Reading the interface of a minibinder against an ester cyclase

Target, an ester cyclase from an unclassified Haladaptatus: MAIQSPTTENKQLARRFFEEVLSEKNFDLIDDLFAETYTHHDAESGRELHGRREFRKLLTEFTTAFPDVNMTIHDQLADDDHVVTRLTMTGTQTGPFGDMDATGKSVSIDGIVEHRVKNGKIVEGFPQWDMLGMMRQVGVVPDELAD

Starting binder, 65 residues: MKLSELVSKYRTEQLKKARDVLKKFLKINAEGGNINKNTKIAEIFLRFIESYLKSQEKIEKRRKK

This is the structural model for those sequences.
């Protein structure tokens, strides 16, 4: 059995979150992948969450709003205890999410998510999703206002 | 430079771009007298982005000390 480097293990933890928990809906894995003290920092939704319980509520709300969500990973970079995943989220918004009512529209949103790992578990997360792009795709903001 | 620092700079720059677009959208609609569900959603996101950017300025000041 080959021993993986710490950065390879950290990349795999983040990959399992996006692919197994979110895309495949294996929510039982949250306790395996995330520390009890997990802190989630989401500037664009105003969500700063503490602990696995609050994070699970967010994930339940998200996957209820986008029941067909799928995450496609394009790249991962890692150093020391940090891993960054570049990916695309696709889904159809059939339920409310935060302040947005269900739109029935399909979206394809790019994101860069940073995770910090300690003792084999994710302890901190810094998602950055193209929420302006989402607002354009669901019709909140017109495309012609691009900077 | 550490990966976390690079990503933080990238994130900040992307949020500044979104802020500018949202400000422009809200200004155009305010000048037209348009207050609706879409402008309210945009205003909420703009508030969150500005709060985040302000907090990142404080963090950057601390790191330079």
């Amino acid at each position: 059995m080959a021993i993986q480097s710490p950065t390879t293990e950290n990349k795999q933890l983040a990959r399992r979150f996006f692919e197994e928990v979110l895309s495949e809906k294996n929510f039982d894995l949250i306790d395996d992948l995330f520390a009890e003290t997990y802190t989630h920092h989401d500037a664009e939704s105003g969500r700063e969450l503490h602990g696995r319980r609050e994070f699970r509520k967010l994930l339940t709300e998200f996957t209820t709003a986008f029941p067909d969500v799928n995450m496609t990973i394009h790249d991962q970079l890692a150093d020391d205890d940090h891993v960054v995943t570049r990916l695309t989220m696709t889904g159809t918004q059939t339920g409310p999410f935060g302040d947005m009512d269900a739109t029935g529209k399909s979206v394809s949103i790019d994101g860069i998510v940073e995770h910090r790992v300690k003792n084999g578990k994710i302890v901190e997360g810094f998602p950055q999703w193209d929420m302006l792009g989402m607002m354009r795709q669901v019709g909140v903001v017109p495309d012609e206002l691009a900077d | 430079m550490k990966l976390s620092e690079l990503v933080s700079k990238y994130r900040t720059e992307q949020l500044k771009k979104a802020r500018d677009v949202l400000k422009k959208f809200l200004k155009i609609n305010a000048e037209g007298g348009n207050i609706n569900k879409n402008t309210k959603i945009a205003e909420i996101f703009l508030r969150f982005i500005e709060s985040y950017l302000k907090s990142q300025e404080k963090i950057e000041k601390r790191r330079k000390k």

The site combines a strand surface (including target V84, I112, E114 and Q128), a helix (M131, L132, M135) and loops around target residues 43–45, 99–101 and 139–147. The binder's first helix runs from the strands past L132 to L145, while its second meets M131, M135 and the loops. All complexes here are models, and every binding outcome is a prediction drawn from them, not a measurement. Each variant is built on the baseline, meaning the best design so far.

1. In terms of predicted binding, F25->R is a large step backward from the baseline. Binder F25, in the first helix, rests against target V141, P142 and L145, and with arginine the model finds no reliable placement for the binder. A charged side chain probably suits this nonpolar patch poorly.

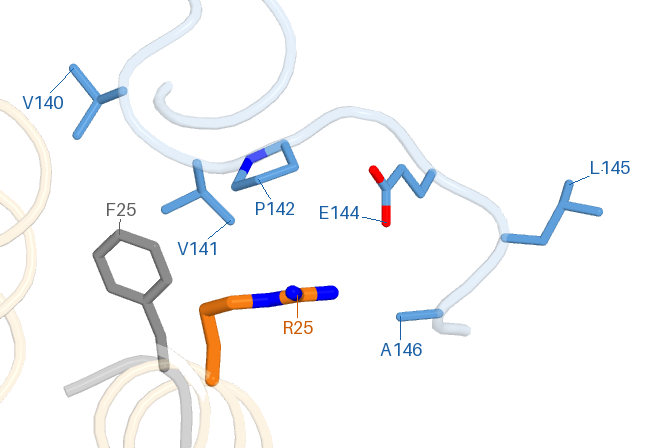
F25->R near target V141, P142 and L145, with the old side chain gray, the new one orange and target residues blue. Dashes in these pictures mark polar contacts in a single prediction; only those that persist from model to model count as bonds in the text.

2. With S8->R and I28->Q, predicted binding comes out stronger, and both enter the baseline. In the first helix, S8 has no stable partner, whereas R8 grazes target F126. I28 only brushes target L145, but Q28 hydrogen-bonds to the backbone of A146. That bond is a plausible source of the gain, though the substitutions are not tested apart.

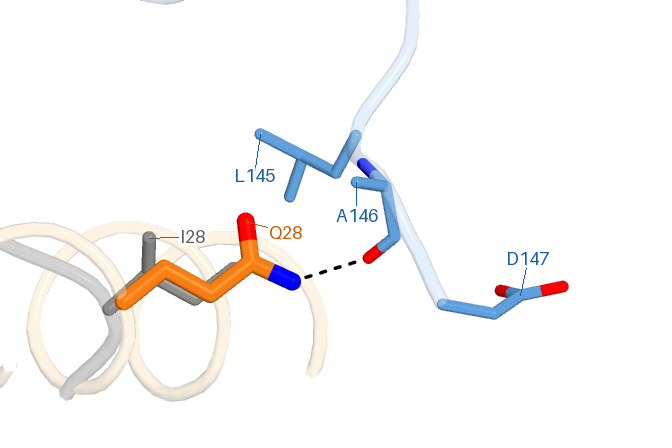
I28->Q beside target L145, A146 and D147.

3. Y10->H, Q14->K and L15->Y, all in the first helix, are expected to make a looser binder, so the baseline stays. H10 still meets target I112, and K14, like Q14, just reaches target Q128. L15 sits against target E44, but Y15 only skims A43 and E44. The second helix also loses touch with target D99 and A43. No single substitution can be blamed.

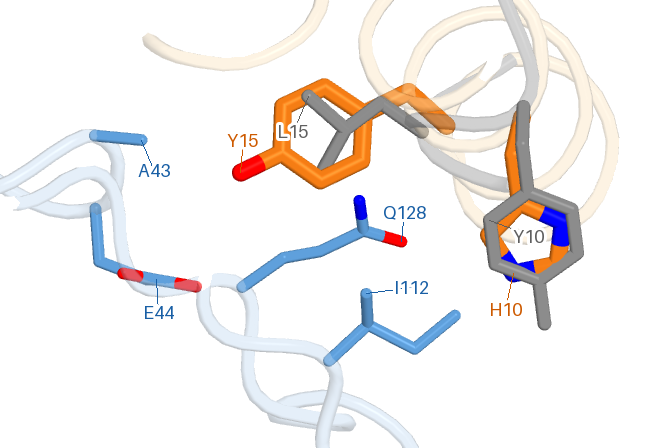
L15->Y and Y10->H with target A43, E44, I112 and Q128.

4. For modeled binding, F48->N is an improvement, and it joins the baseline. In the second helix, F48 lies across target E44, S45 and G46. N48 stays against S45 and G46 and hydrogen-bonds to the backbone of E44 and S45, while binder F45 gains contact with E44. This loop seems to favor a small amide that can pair with its backbone.

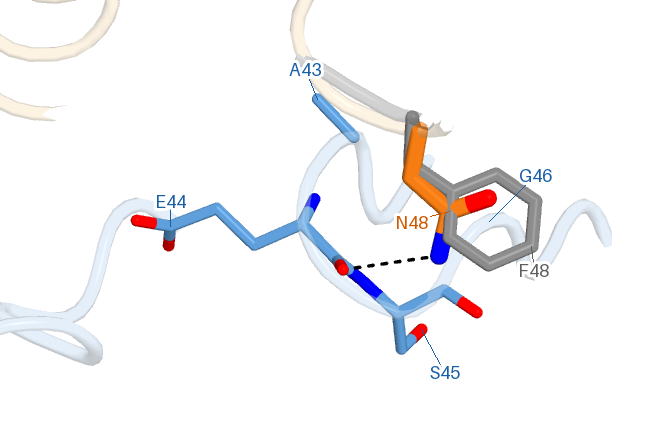
F48->N beside target A43, E44, S45 and G46.

5. With R11->I, F25->L and Y52->F, computed binding is far weaker, and all are dropped. I11 keeps contact with target Q128 but gives up arginine's salt bridge to E114 and hydrogen bond to the F126 backbone. L25 meets the same residues as F25, and F52, in the second helix, extends from target A43 to H41 and D42. The lost salt bridge is a natural suspect, but it is not isolated.

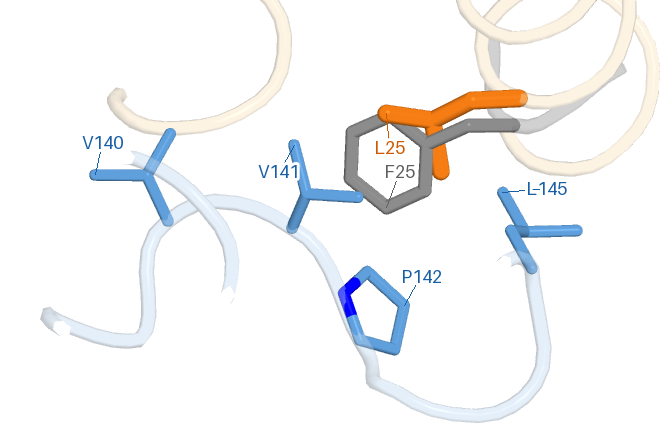
F25->L against target V140, V141, P142 and L145.

6. L22->V and I44->K are predicted to leave the binder neither tighter nor looser, so the baseline stands. L22 leans on target M135, while the shorter V22 only grazes L132 and M135. In the second helix, K44 turns a simple contact with target D99 into a salt bridge. The effects may cancel, or both may be small.

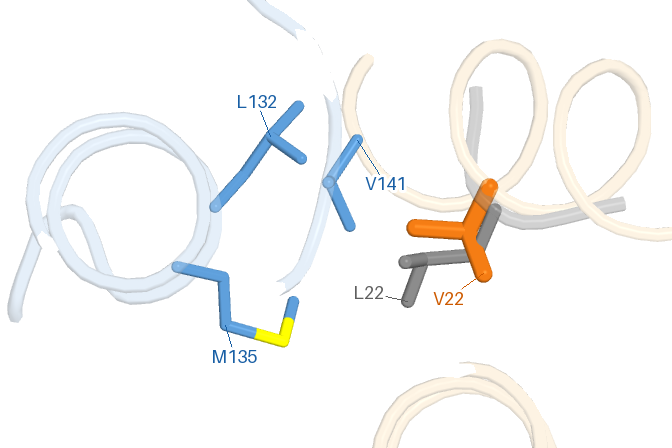
L22->V near target L132, M135 and V141.

7. In predicted binding, R11->K, A18->L and N48->T together are a major setback and are discarded. No dependable complex emerges, so the new contacts are unknown. Lysine keeps the charge that pairs with target E114 but lacks arginine's broad hydrogen-bonding group. Leucine adds bulk beside target L132, and threonine removes the amide facing the E44 loop. Any of these could matter.

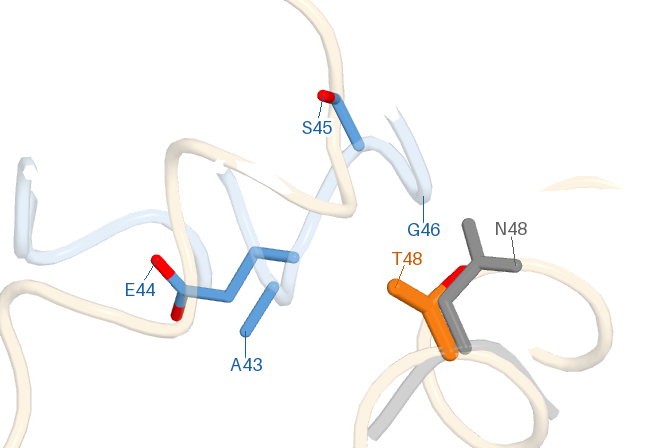
N48->T laid onto the earlier design's pose, near target E44, S45 and G46.

8. With Y10->E and F25->L, modeled binding comes out much weaker, and neither is kept. Y10 rests on target I112, whereas E10 finds no lasting partner, as one might expect of a charge facing a nonpolar side chain. L25 retains its neighbors, but binder K24 and Q28 lose their hydrogen bonds to the target's A146 backbone. F25->L also appears in variant 5, so it may contribute to both losses.

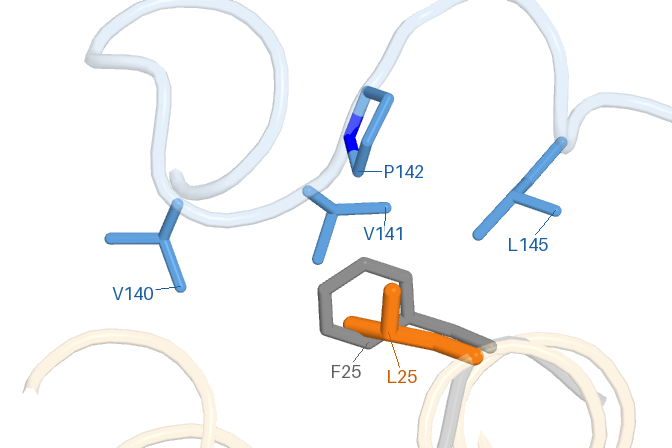
F25->L among target V140, V141, P142 and L145.

9. R11->N, I44->R and N48->L are expected to make a far looser binder, leaving the baseline unchanged. The model cannot place this variant with confidence. N11 cannot form a salt bridge with target E114, and the L48 side chain cannot hydrogen-bond to the E44 loop. The effect of R44, at the position facing target D99, cannot be separated from these.

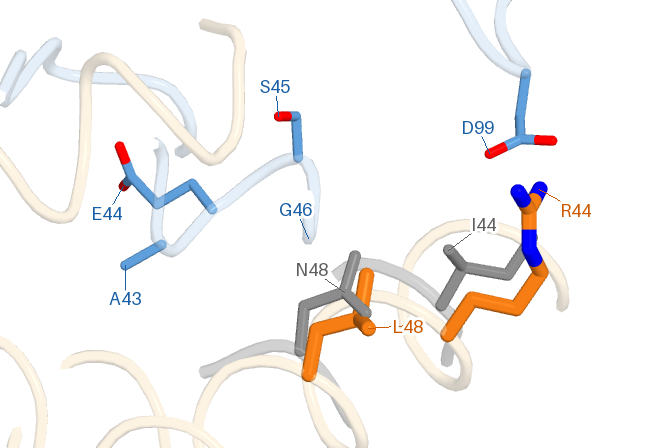
N48->L and I44->R laid onto the earlier design's pose, near target E44, S45, G46 and D99.

10. For computed binding, N38->M is a large step backward and is rejected. N38, in the second helix, touches target V140 and hydrogen-bonds to the backbone of G139. Methionine keeps the touch but loses the bond, and binder K24 loses its bond to target A146. Since only one residue changes, the amide at position 38 appears important.

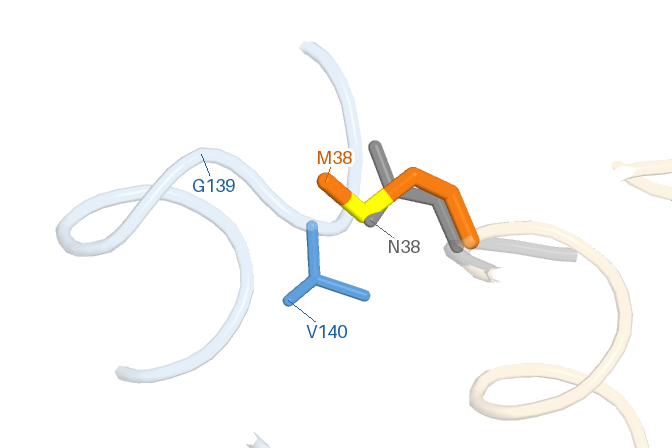
N38->M beside target G139 and V140.

11. With K16->G, predicted binding is about equal to the baseline, which stays. Neither residue at this first-helix position holds a contact with the target. Binder K24 again loses its bond to target A146, suggesting that this bond alone does not explain the previous drop.

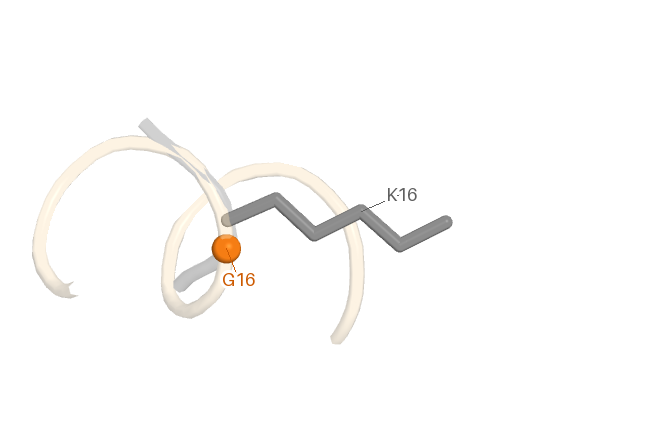
K16->G, with no target residue close enough to be drawn.

12. A18->V, V21->M and F45->L are predicted to loosen binding greatly, and none is kept. V18 and M21 stay against target L132, and M21 also reaches A146. F45 touches target E44, M131 and M135, but L45 retains only E44. Binder L22 also parts from M135, and K24 from target L145 and A146. Uncovering the methionines may be costly, though the substitutions cannot be disentangled.

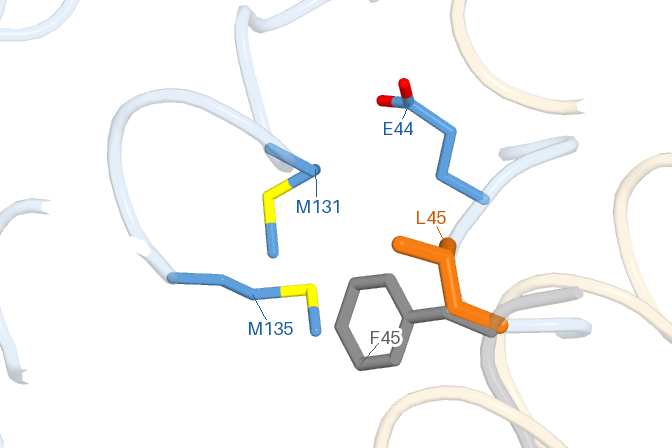
F45->L with target E44, M131 and M135.

13. In terms of modeled binding, L15->Y, A18->Q and K23->R are an improvement and form the new baseline. L15 touches target E44 and Q128, whereas Y15 lies against A43 and Q128 and hydrogen-bonds to the backbone of P127 and W129. A18 simply touches target L132, while Q18 adds contact with D130 and bonds to the backbone of W129, M131 and L132. Position 23 stays clear of the target. The new bonds probably help, and since Y15 lacks them in variant 3, its value may depend on its neighbors.

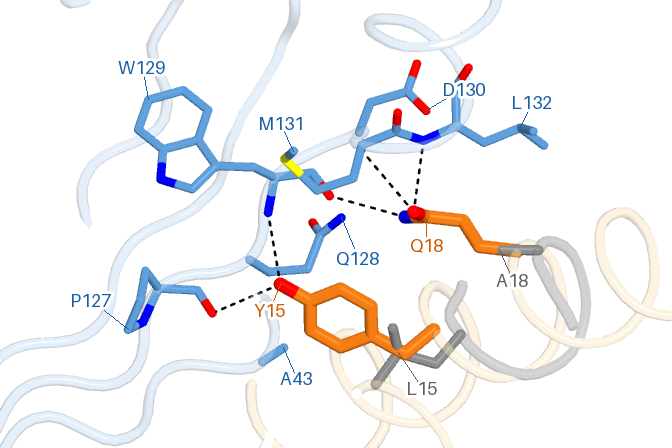
L15->Y and A18->Q along target P127, Q128, W129, M131 and L132.

14. With Q14->K and I44->K, computed binding comes out about equal, so neither is adopted. K14 meets target Q128 as Q14 does, and K44 again forms a salt bridge with target D99. Binder Y15 loses its backbone bonds, while N48 regains one to target S45 that variant 13 lacks. As in variant 6, an added salt bridge brings no net predicted gain.

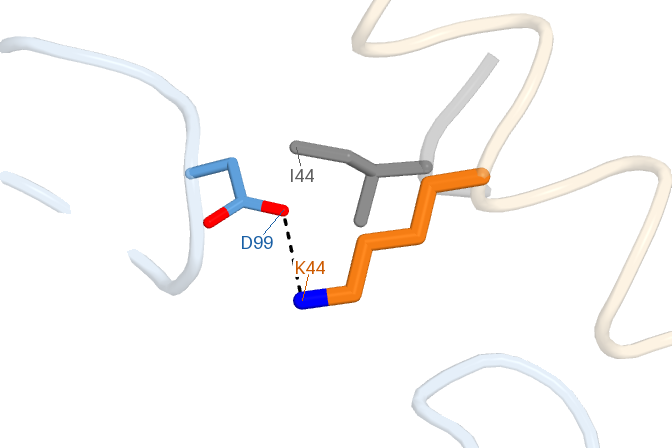
I44->K beside target D99.

15. F45->D and N48->Y are expected to make a looser binder and are set aside. D45 still touches target M135 but loses M131, and places a charge by a nonpolar surface. Y48 stays against target E44 and S45 but loses G46 and the hydrogen bond to the E44 backbone. Either change could account for the decline.

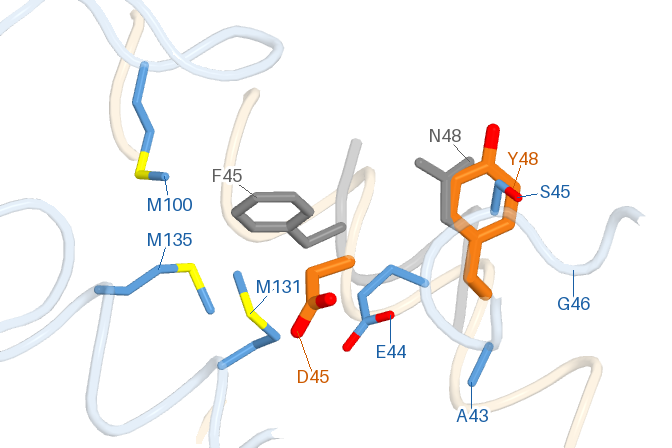
N48->Y and F45->D near target E44, S45, G46, M131 and M135.

16. For predicted binding, Y10->H is neither a gain nor a loss, and the baseline stays. Tyrosine rests on target I112, while histidine only brushes I112 and Q128. Close contact here seems dispensable, at least in this background.

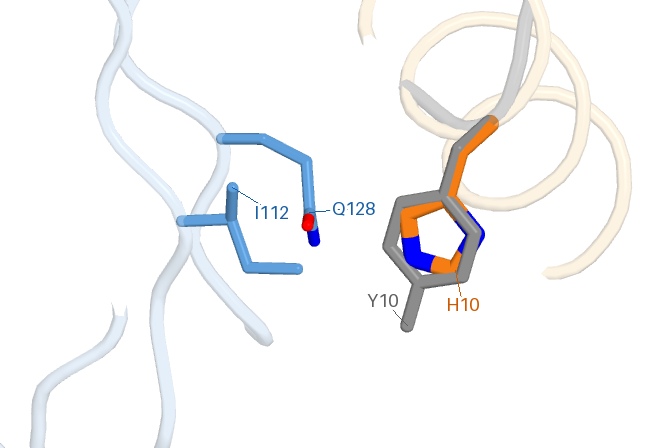
Y10->H near target I112 and Q128.

The best design is variant 13, which carries S8->R, L15->Y, A18->Q, K23->R, I28->Q and F48->N. It has a confidently modeled interface and is predicted to bind far better than the starting design.

Final binder: MKLSELVRKYRTEQYKKQRDVLRKFLKQNAEGGNINKNTKIAEIFLRNIESYLKSQEKIEKRRKK

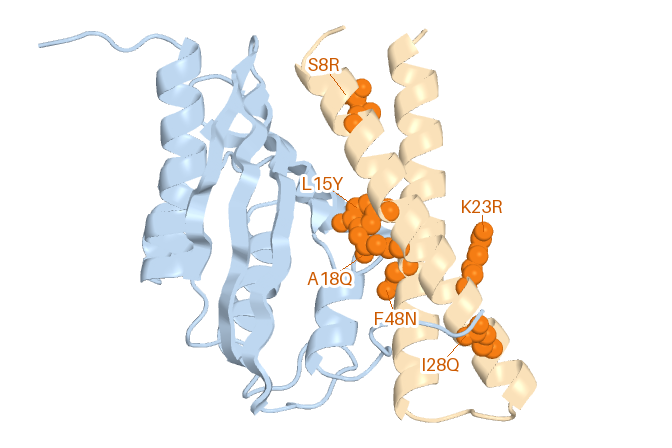
The final complex, with the target pale blue, the binder pale orange and side chains that differ from the start as orange spheres.

The predictions favor a binder that covers the target's nonpolar patches and offers polar side chains to its exposed backbone. Phenylalanine suits position 25, against target V141, P142 and L145, and probably position 45, against M131 and M135. Binder L3 and V7 cover the strand surface around target V84, though neither is varied. Asparagine suits position 38, by target G139, and position 48, by the E44 loop. Y15, Q18 and Q28 also bond to target backbone, but each arrives with other substitutions. R11, paired with target E114, looks worth keeping: every variant replacing it fares far worse, although none changes it alone.

The predictions argue most directly against arginine at 25 and methionine at 38. Less certainly, they disfavor leucine at 25, leucine or aspartate at 45, glutamate at 10, and losing the amide at 48. Histidine at 10 and glycine at 16 appear tolerated, and lysine at 44 shows no clear benefit.